# Side-chain swaps in a nanobody against a DUF7660 protein

The target was a DUF7660 domain-containing protein from Enterobacterales.

Target sequence: MKDDFHPPIDLTKSPVRNKEDIVKLINFLANDVRESPNEWQNNDLPRYLEAMASWIEDMDGFYKNINRPEPNIDWAGLADILQAAKVYE

Starting nanobody, numbered sequentially along the chain: QVQLQESGGGLVQPGGSLRLSCAASGFIDYIYLMRWYRQAPGEEREFVAFILAYIGITNYADSVKGRFTISRDNGKNTLYLQMNSLKPEDTAVYFCVAQTFDEPSSWGQGTQVTVSS

Predicted structure:
């Protein structure tokens, strides 16, 4: 018998562990909003940016409520990314 | 590759409730999001709800908001769809769908929900 026992997938495991993963996520999101806009509440750039700001303002409470460590975010780095995206091709 | 197994479908009266389950297993490190879709005979597939698997944030089609709740068990492999206040137009085969960044969506085989008196 050749049964490979695999443990169940942990649905709460983070999908992003490194730089390559975040690039993949961003590219996926760009395609997903084009192909499935009705699955997005915030499917245009102004709404998306406003939602991002609101999330950042509230997120510490969210992580506390789900009993998870708060992410260690380099806010200056995030700012550089958001600004560069206005012009970079 | 992700394997998905739905369960919990059945026959229910209008106004009733059902809870669908979707068990995920397989050889993959992560799932980005999980979805429920439904399809009635002769109709196109319709989005119902999704949950971002890691962070747990949800979204719903307008037709089910306030009646359906998508959730997952804490740190485990199971996705749920709680369906309350069921209507005949909710009759369909319900599919669980898993998405990663690198591969096409993985689909379960579906579970039938029938709402009739």
């Amino acid at each position: 018998m050749k049964d490979d026992f695999h443990p169940p997938i942990d649905l709460t495991k983070s999908p992003v562990r490194n730089k390559e993963d975040i690039v993949k996520l961003i590219n996926f999101l760009a395609n997903d909003v084009r192909e499935s806009p009705n699955e997005w509440q915030n499917n245009d750039l102004p709404r998306y940016l406003e939602a991002m700001a609101s999330w950042i303002e509230d997120m510490d409470g969210f992580y506390k409520n789900i009993n998870r460590p708060e992410p260690n975010i380099d806010w200056a780095g995030l700012a550089d990314i958001l600004q560069a995206a206005k012009v970079y091709e | 590759q992700v394997q998905l197994q739905e369960s919990g479908g059945g026959l229910v009266q209008p106004g009733g409730s059902l809870r669908l389950s979707c068990a995920a297993s397989g050889f993959i490190d992560y799932i980005y999001l999980m979805r429920w879709y439904r399809q009635a005979p002769g109709e196109e597939r319709e989005f119902v709800a999704f949950i971002l698997a890691y962070i747990g944030i949800t979204n719903y089609a307008d037709s089910v908001k306030g009646r359906f709740t998508i959730s997952r068990d804490n740190g485990k492999n199971t996705l749920y769809l709680q369906m309350n206040s069921l209507k005949p137009e909710d009759t369909a085969v319900y599919f669980c769908v898993a998405q990663t960044f690198d591969e096409p969506s993985s689909w379960g085989q579906g579970t039938q929900v029938t709402v009739s008196s």

All structures and binding outcomes described here were computed, and none was measured.

## The CDR2 and CDR3 contact patches

Carrying Y30->G/Y54->Q/I55->A/F101->H, the binder was predicted to interact far more weakly than the starting design, which remained the incumbent. The original side chains had covered target P15 (Y30), T12 to P15 and R68 (Y54), W55 and F62 (I55), and P15, V16, K24 and L25 (F101). The variant could not be placed reliably, perhaps because so much nonpolar surface was removed at once.

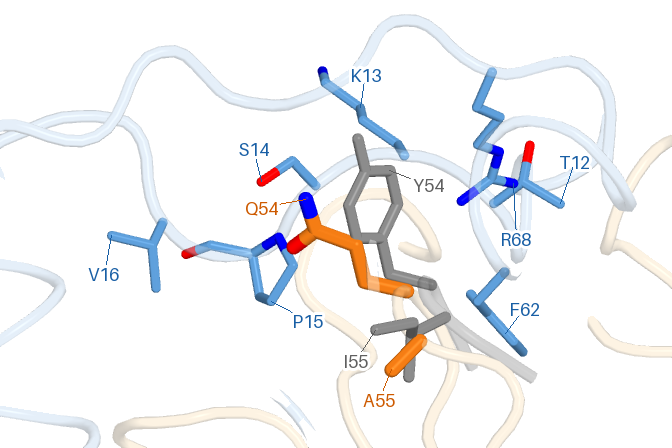
Y54->Q/I55->A laid onto the earlier pose, with old side chains gray, new ones orange and target residues, including K13, P15, F62 and R68, blue. Here and below, any dashes link polar atoms that lie close in one sampled model; the text follows the consensus of the predictions, so the two can differ.

Predicted binding with I55->L improved, and this variant became the incumbent. In CDR2, isoleucine had rested against target W55 and F62, whereas leucine met F62 and Y63. The two are equal in size, but leucine branches farther from the backbone, which may have fitted this aromatic patch better.

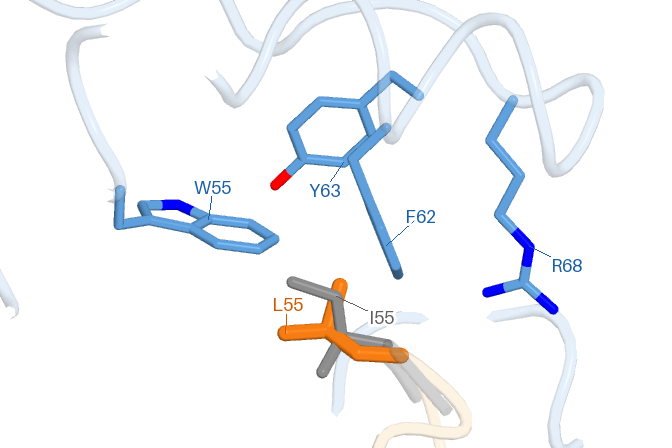
I55->L beside target W55, F62 and Y63.

For the L33->E/F101->L variant, the computed affinity improved, and both swaps were carried forward. In CDR3, L101 kept the phenylalanine's contacts with target P15, V16, K24 and L25 and added D21. CDR1 position 33 had no stable partner before or after. Elsewhere, binder Y32 gained target P15 and binder L55 gained target W55. A better fit at 101 was plausible, but neither swap was tested alone.

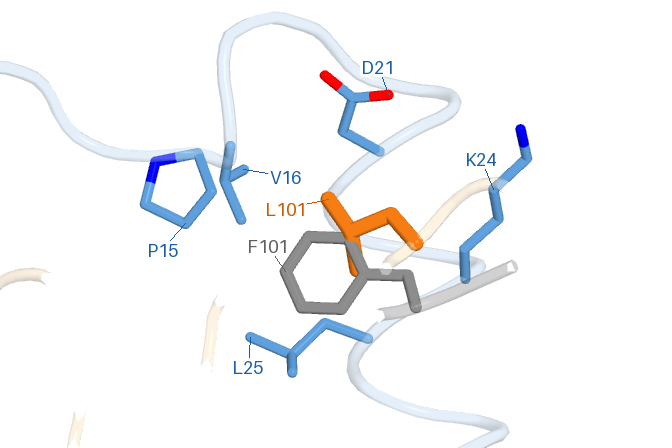
F101->L among target P15, V16, D21, K24 and L25.

In the G26->R/D29->A/L55->F/Q99->N variant, the binder's modelled hold was far weaker. R26 lost the backbone hydrogen bond that glycine had made to target H6, and A29 gave up glancing contacts with target P15 and R17. F55 kept target F62 and Y63 but lost W55, while N99 still met target F28. The losses thus spanned CDR1 and CDR2, and no single swap could be blamed.

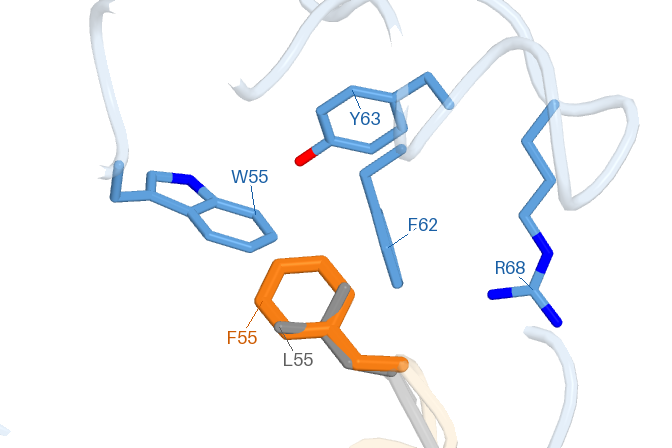
L55->F beside target W55, F62 and Y63.

Per the model, binding after I31->W/L55->S moved sharply downward relative to the incumbent. In CDR1, tryptophan settled against target L11, where isoleucine had only grazed I9 and P15. S55 retained target F62 but lost W55 and Y63. A small polar side chain probably covered these rings poorly, although the bulky tryptophan may also have contributed.

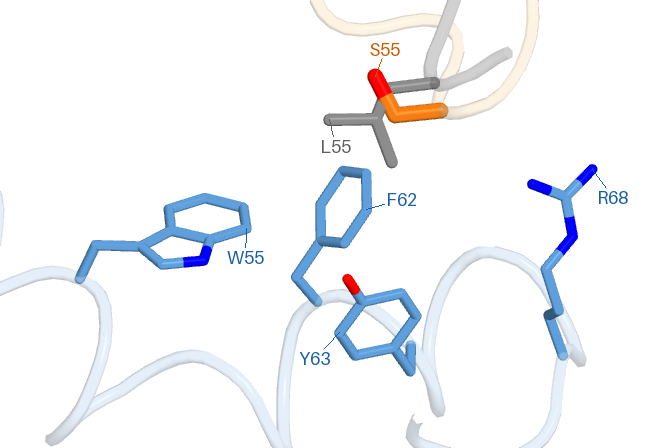
L55->S with target W55, F62 and Y63.

After Y54->D/N59->M, both in CDR2, the predicted affinity was much lower. Y54 had lain along target L11 to S14 and R68. Aspartate formed a salt bridge with R68 but otherwise reached only S14. M59 touched target Q41 without asparagine's hydrogen bonds to Q41 and the E39 backbone. The new charge pair apparently could not make up for these losses.

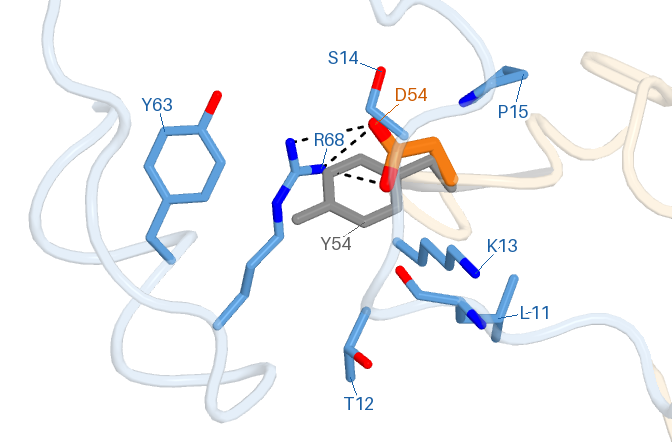
Y54->D beside target L11 to P15 and R68.

## Around target I9, P15 and F28

Carrying I31->N/Y32->V/R35->K/L101->E, the binder formed a far weaker predicted interaction than the incumbent, and its placement was uncertain. Y32 had covered target P15, L25 and F28, and R35 had paired with target D32 and E39. Glutamate at 101 would have brought a negative charge near the target's nonpolar V16 and L25 and acidic D21, one possible cause among several.

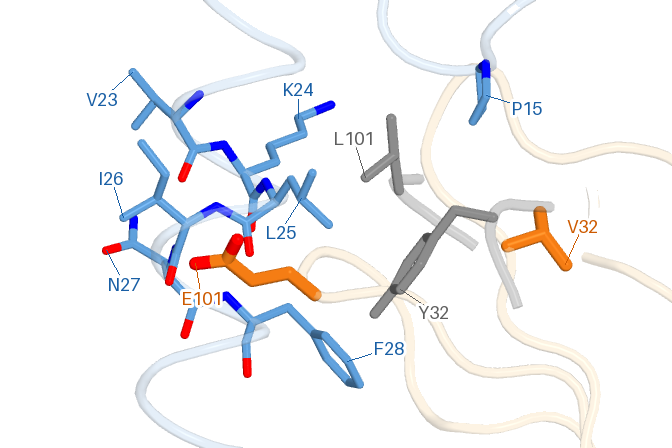
L101->E/Y32->V laid onto the earlier pose, near target P15, K24, L25 and F28.

Modelled binding with A53->L worsened. This CDR2 alanine had only brushed target L11, and leucine made similarly marginal contact with I9 and L11, while binder L101 lost target P15. In this background, the added bulk may have disturbed the fit without gaining firm packing of its own.

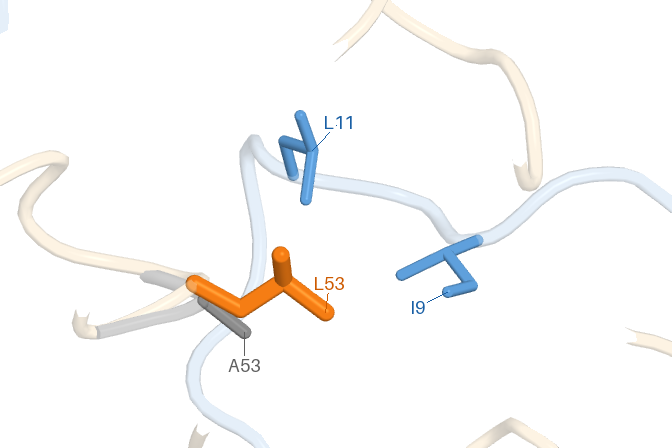
A53->L near target I9 and L11.

For the Q99->I variant, the predicted affinity declined. Both side chains at this CDR3 position lay against target F28, so greater hydrophobicity brought no new partner. Binder L101 again lost target P15, but the local contacts did not explain the decline.

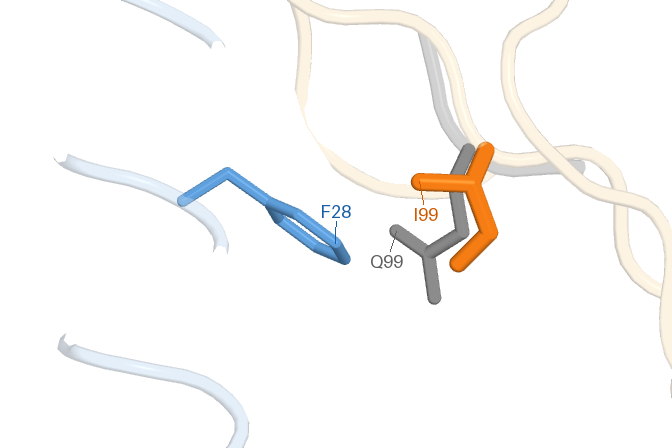
Q99->I beside target F28.

In the Y32->K/Y54->T/I57->S/L101->V variant, the computed hold on the target was far weaker, and no dependable complex emerged. The swaps removed one ring from target P15, L25 and F28 and another from the target's L11 to S14 loop. They also shortened the side chains facing target W55 and F62 (57) and V16 and K24 (101). Lost packing across all three CDRs was a likely cause.

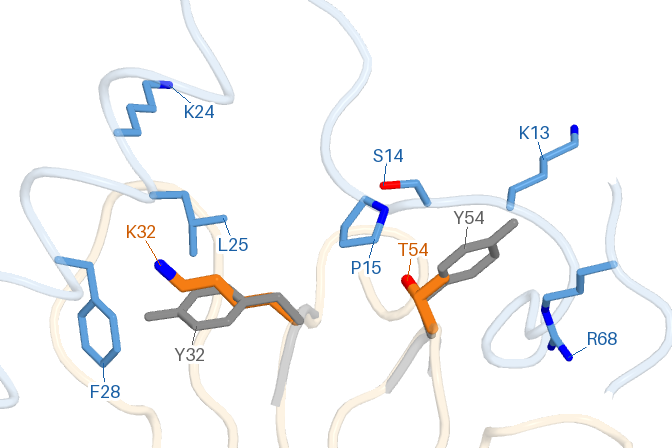
Y54->T/Y32->K laid onto the earlier pose, near target K13, P15, L25, F28 and R68.

## The aromatic patch and the charged contacts

Per the model, binding after Y54->S/L55->I moved downward. S54 hydrogen-bonded to target R68 and touched S14, but no longer covered L11, T12 or K13. I55 kept target W55 and F62 and lost Y63. Polar bonds to the target's arginine seemed insufficient to offset the reduced packing.

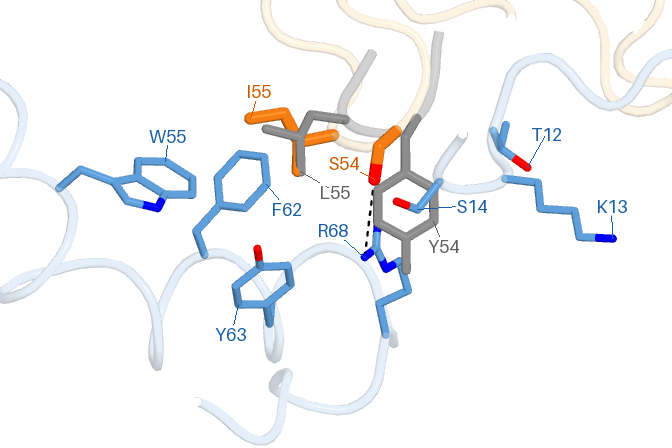
Y54->S/L55->I with target T12 to S14, W55, F62, Y63 and R68.

After G26->F/R35->V/L101->I/D102->K, the expected affinity was much lower, and the binding geometry was unresolved. Valine could not reproduce the salt bridges from R35 to target D32 and E39. Lysine at 102 put a positive charge where aspartate had paired with target K24. These changes may have dominated, although G26 had also bonded to target H6 and isoleucine altered the shape at 101.

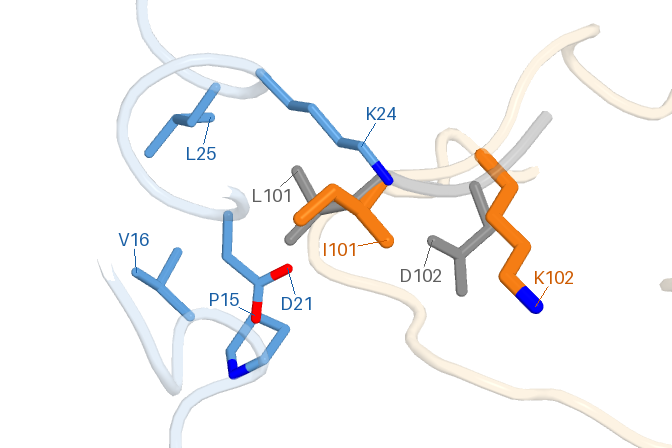
L101->I/D102->K laid onto the earlier pose, near target V16, D21, K24 and L25.

Carrying L55->V, the binder was predicted to interact far more weakly than the incumbent. Leucine had sat against target W55, F62 and Y63, whereas valine only skimmed F62, Y63 and I66, and the binder shifted on the target. This single swap suggested that hydrophobicity was not enough here, and that reach or shape also mattered.

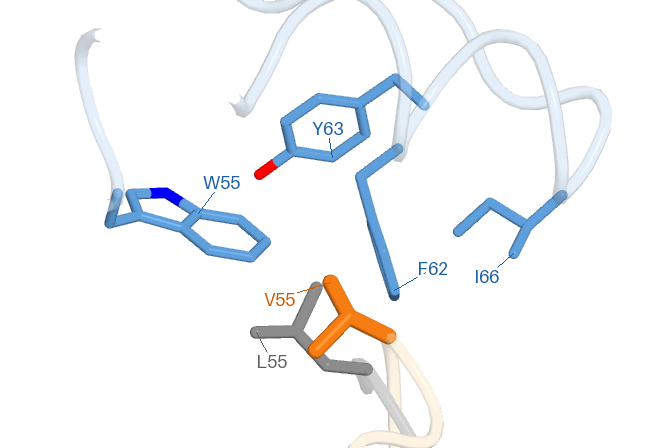
L55->V near target W55, F62, Y63 and I66.

Computed binding with R35->G worsened. Removing this CDR1 side chain eliminated the salt bridges to target D32 and E39, and glycine made no lasting contact. Binder F50 gained packing against target E39, which apparently did not replace a positive charge facing the acidic pair.

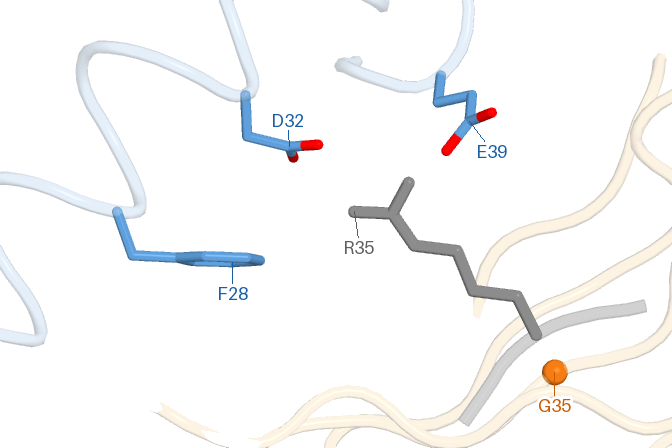
R35->G near target F28, D32 and E39.

In the D29->G/Y30->F/F50->L/L55->V variant, the predicted hold was far weaker. G29 grazed target I9, F30 added target P15 to the existing R17 contact, and L50 sat more firmly on target E39. However, V55 kept only target F62, and binder N59 lost its hydrogen bond to target Q41. Given its effect alone, L55->V could have accounted for the decline.

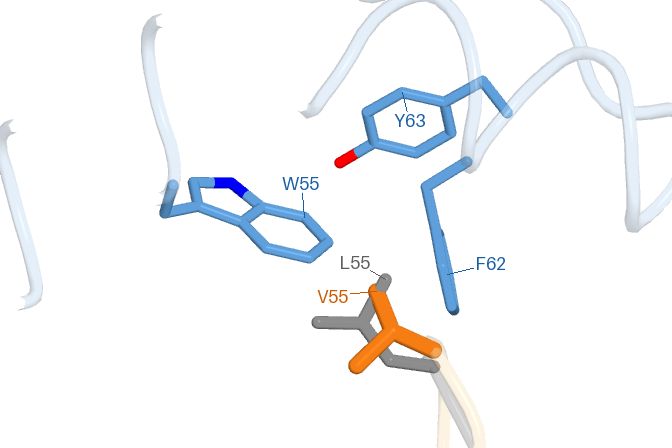
L55->V beside target W55, F62 and Y63.

Per the model, binding after L55->I fell well below that of the incumbent. Isoleucine still contacted target W55, F62 and Y63, although binder L101 lost target P15, so the contacts did not explain the size of the drop. The direction agreed with the earlier gain from leucine. The penalty had been milder alongside Y54->S, suggesting that neighboring swaps did not simply add.

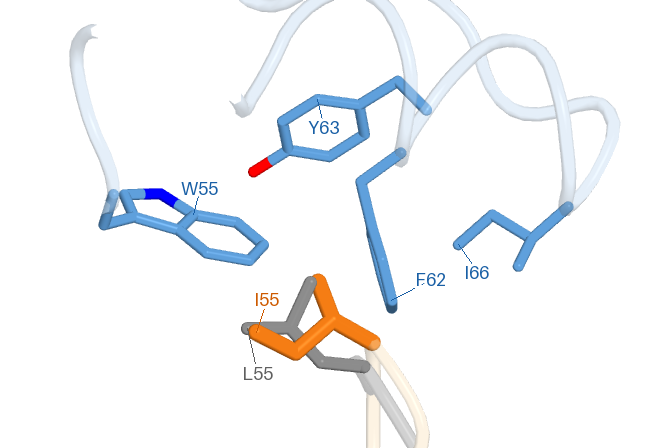
L55->I among target W55, F62, Y63 and I66.

After I28->V/F50->V/Y54->F/I57->V, the modelled affinity was much lower. F54 preserved most of tyrosine's packing, exchanging target L11 for P15, and made a backbone hydrogen bond to target R68. Each valine gave something up: target P8 at position 28, a faint contact with target E39 at 50, and target W55 at 57. Binder E33 also approached the like-charged target D32. Several small losses may have accumulated.

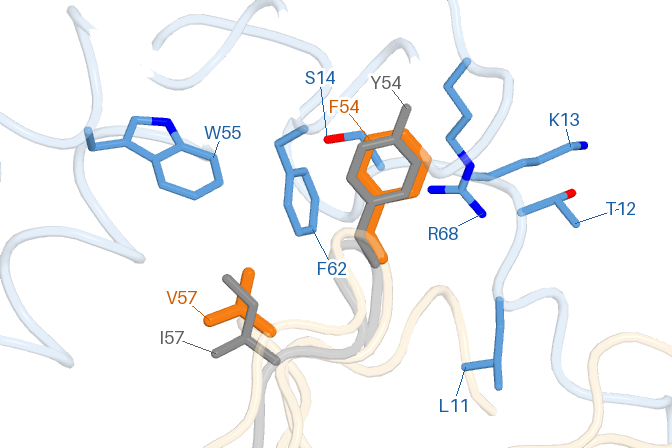
Y54->F/I57->V with target L11 to S14, W55, F62 and R68.

After R35->K, the predicted affinity was about the same, and the incumbent was retained. Lysine kept the salt bridge to target E39 but not the one to D32, and binder E33 came close to target E39. Set beside the glycine result, this suggested that a positive side chain reaching the acidic patch mattered more than arginine itself.

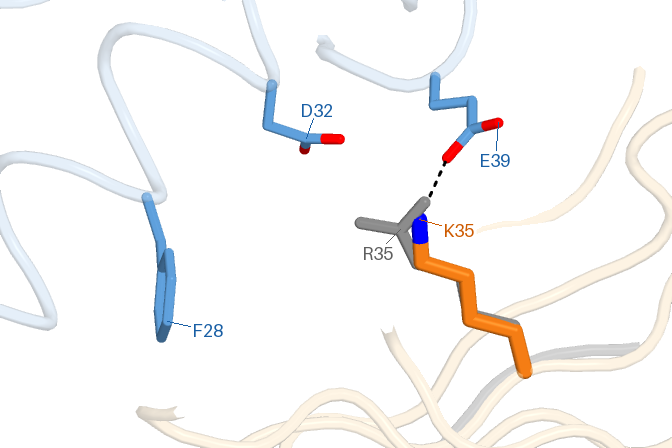
R35->K near target F28, D32 and E39.

Carrying Y30->D/Y32->L/A53->L/I57->L, the binder formed a stronger predicted interaction than the incumbent and replaced it. D30 turned a packing contact with target R17 into a salt bridge, and L32 kept target P15, L25 and F28. L53 now rested on target I9, while L57 kept target W55 but lost F62. Binder E33 gained target F28, though near the acidic D32, and binder L55 retained only target F62. The salt bridge may have helped, but its share was not isolated. A53->L, unfavorable alone, was either outweighed or better suited to its new neighbors.

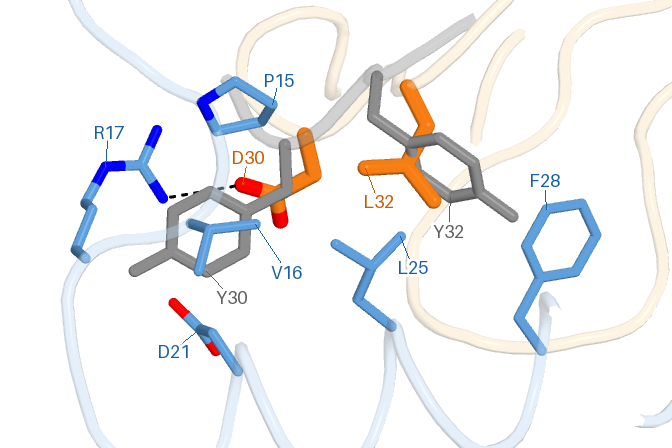
Y32->L/Y30->D with target P15, R17, L25 and F28.

## The whole interface

The best design combined Y30->D/Y32->L/L33->E/A53->L/I55->L/I57->L/F101->L. It was predicted to bind far better than the starting nanobody, with a confidently modelled interface.

Final sequence: QVQLQESGGGLVQPGGSLRLSCAASGFIDDILEMRWYRQAPGEEREFVAFILLYLGLTNYADSVKGRFTISRDNGKNTLYLQMNSLKPEDTAVYFCVAQTLDEPSSWGQGTQVTVSS

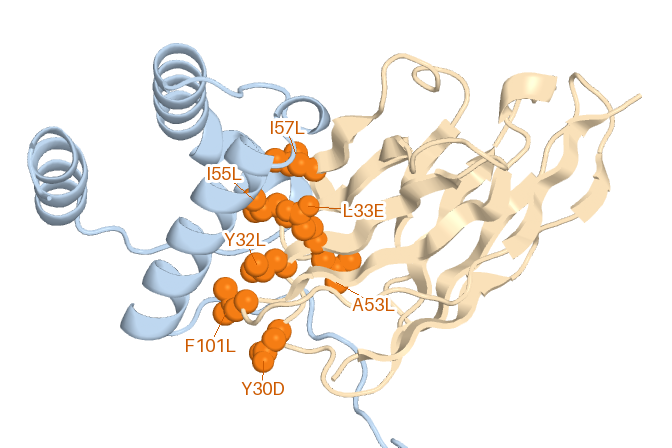
The final complex, with the target pale blue, the binder pale orange and side chains that differ from the start as orange spheres.

The predictions favored nonpolar side chains of particular shapes. The clearest case was leucine at binder position 55, against the aromatic patch around target F62. Leucine also served at 32 and 101, around target L25, and at 57, on target W55, although these arrived only in combined swaps. An aromatic ring at 54 covered the target's L11 to P15 loop and R68, and every variant with a smaller polar residue there fared worse, always alongside other swaps.

The predictions also favored complementary charges: arginine or lysine at binder position 35 facing target E39 and, on less direct evidence, aspartates at 30 and 102 facing target R17 and K24. They disfavored valine or isoleucine at 55, glycine at 35 and isoleucine at 99, as well as combinations that stripped nonpolar surface from several patches or placed a charge at 32 or 101.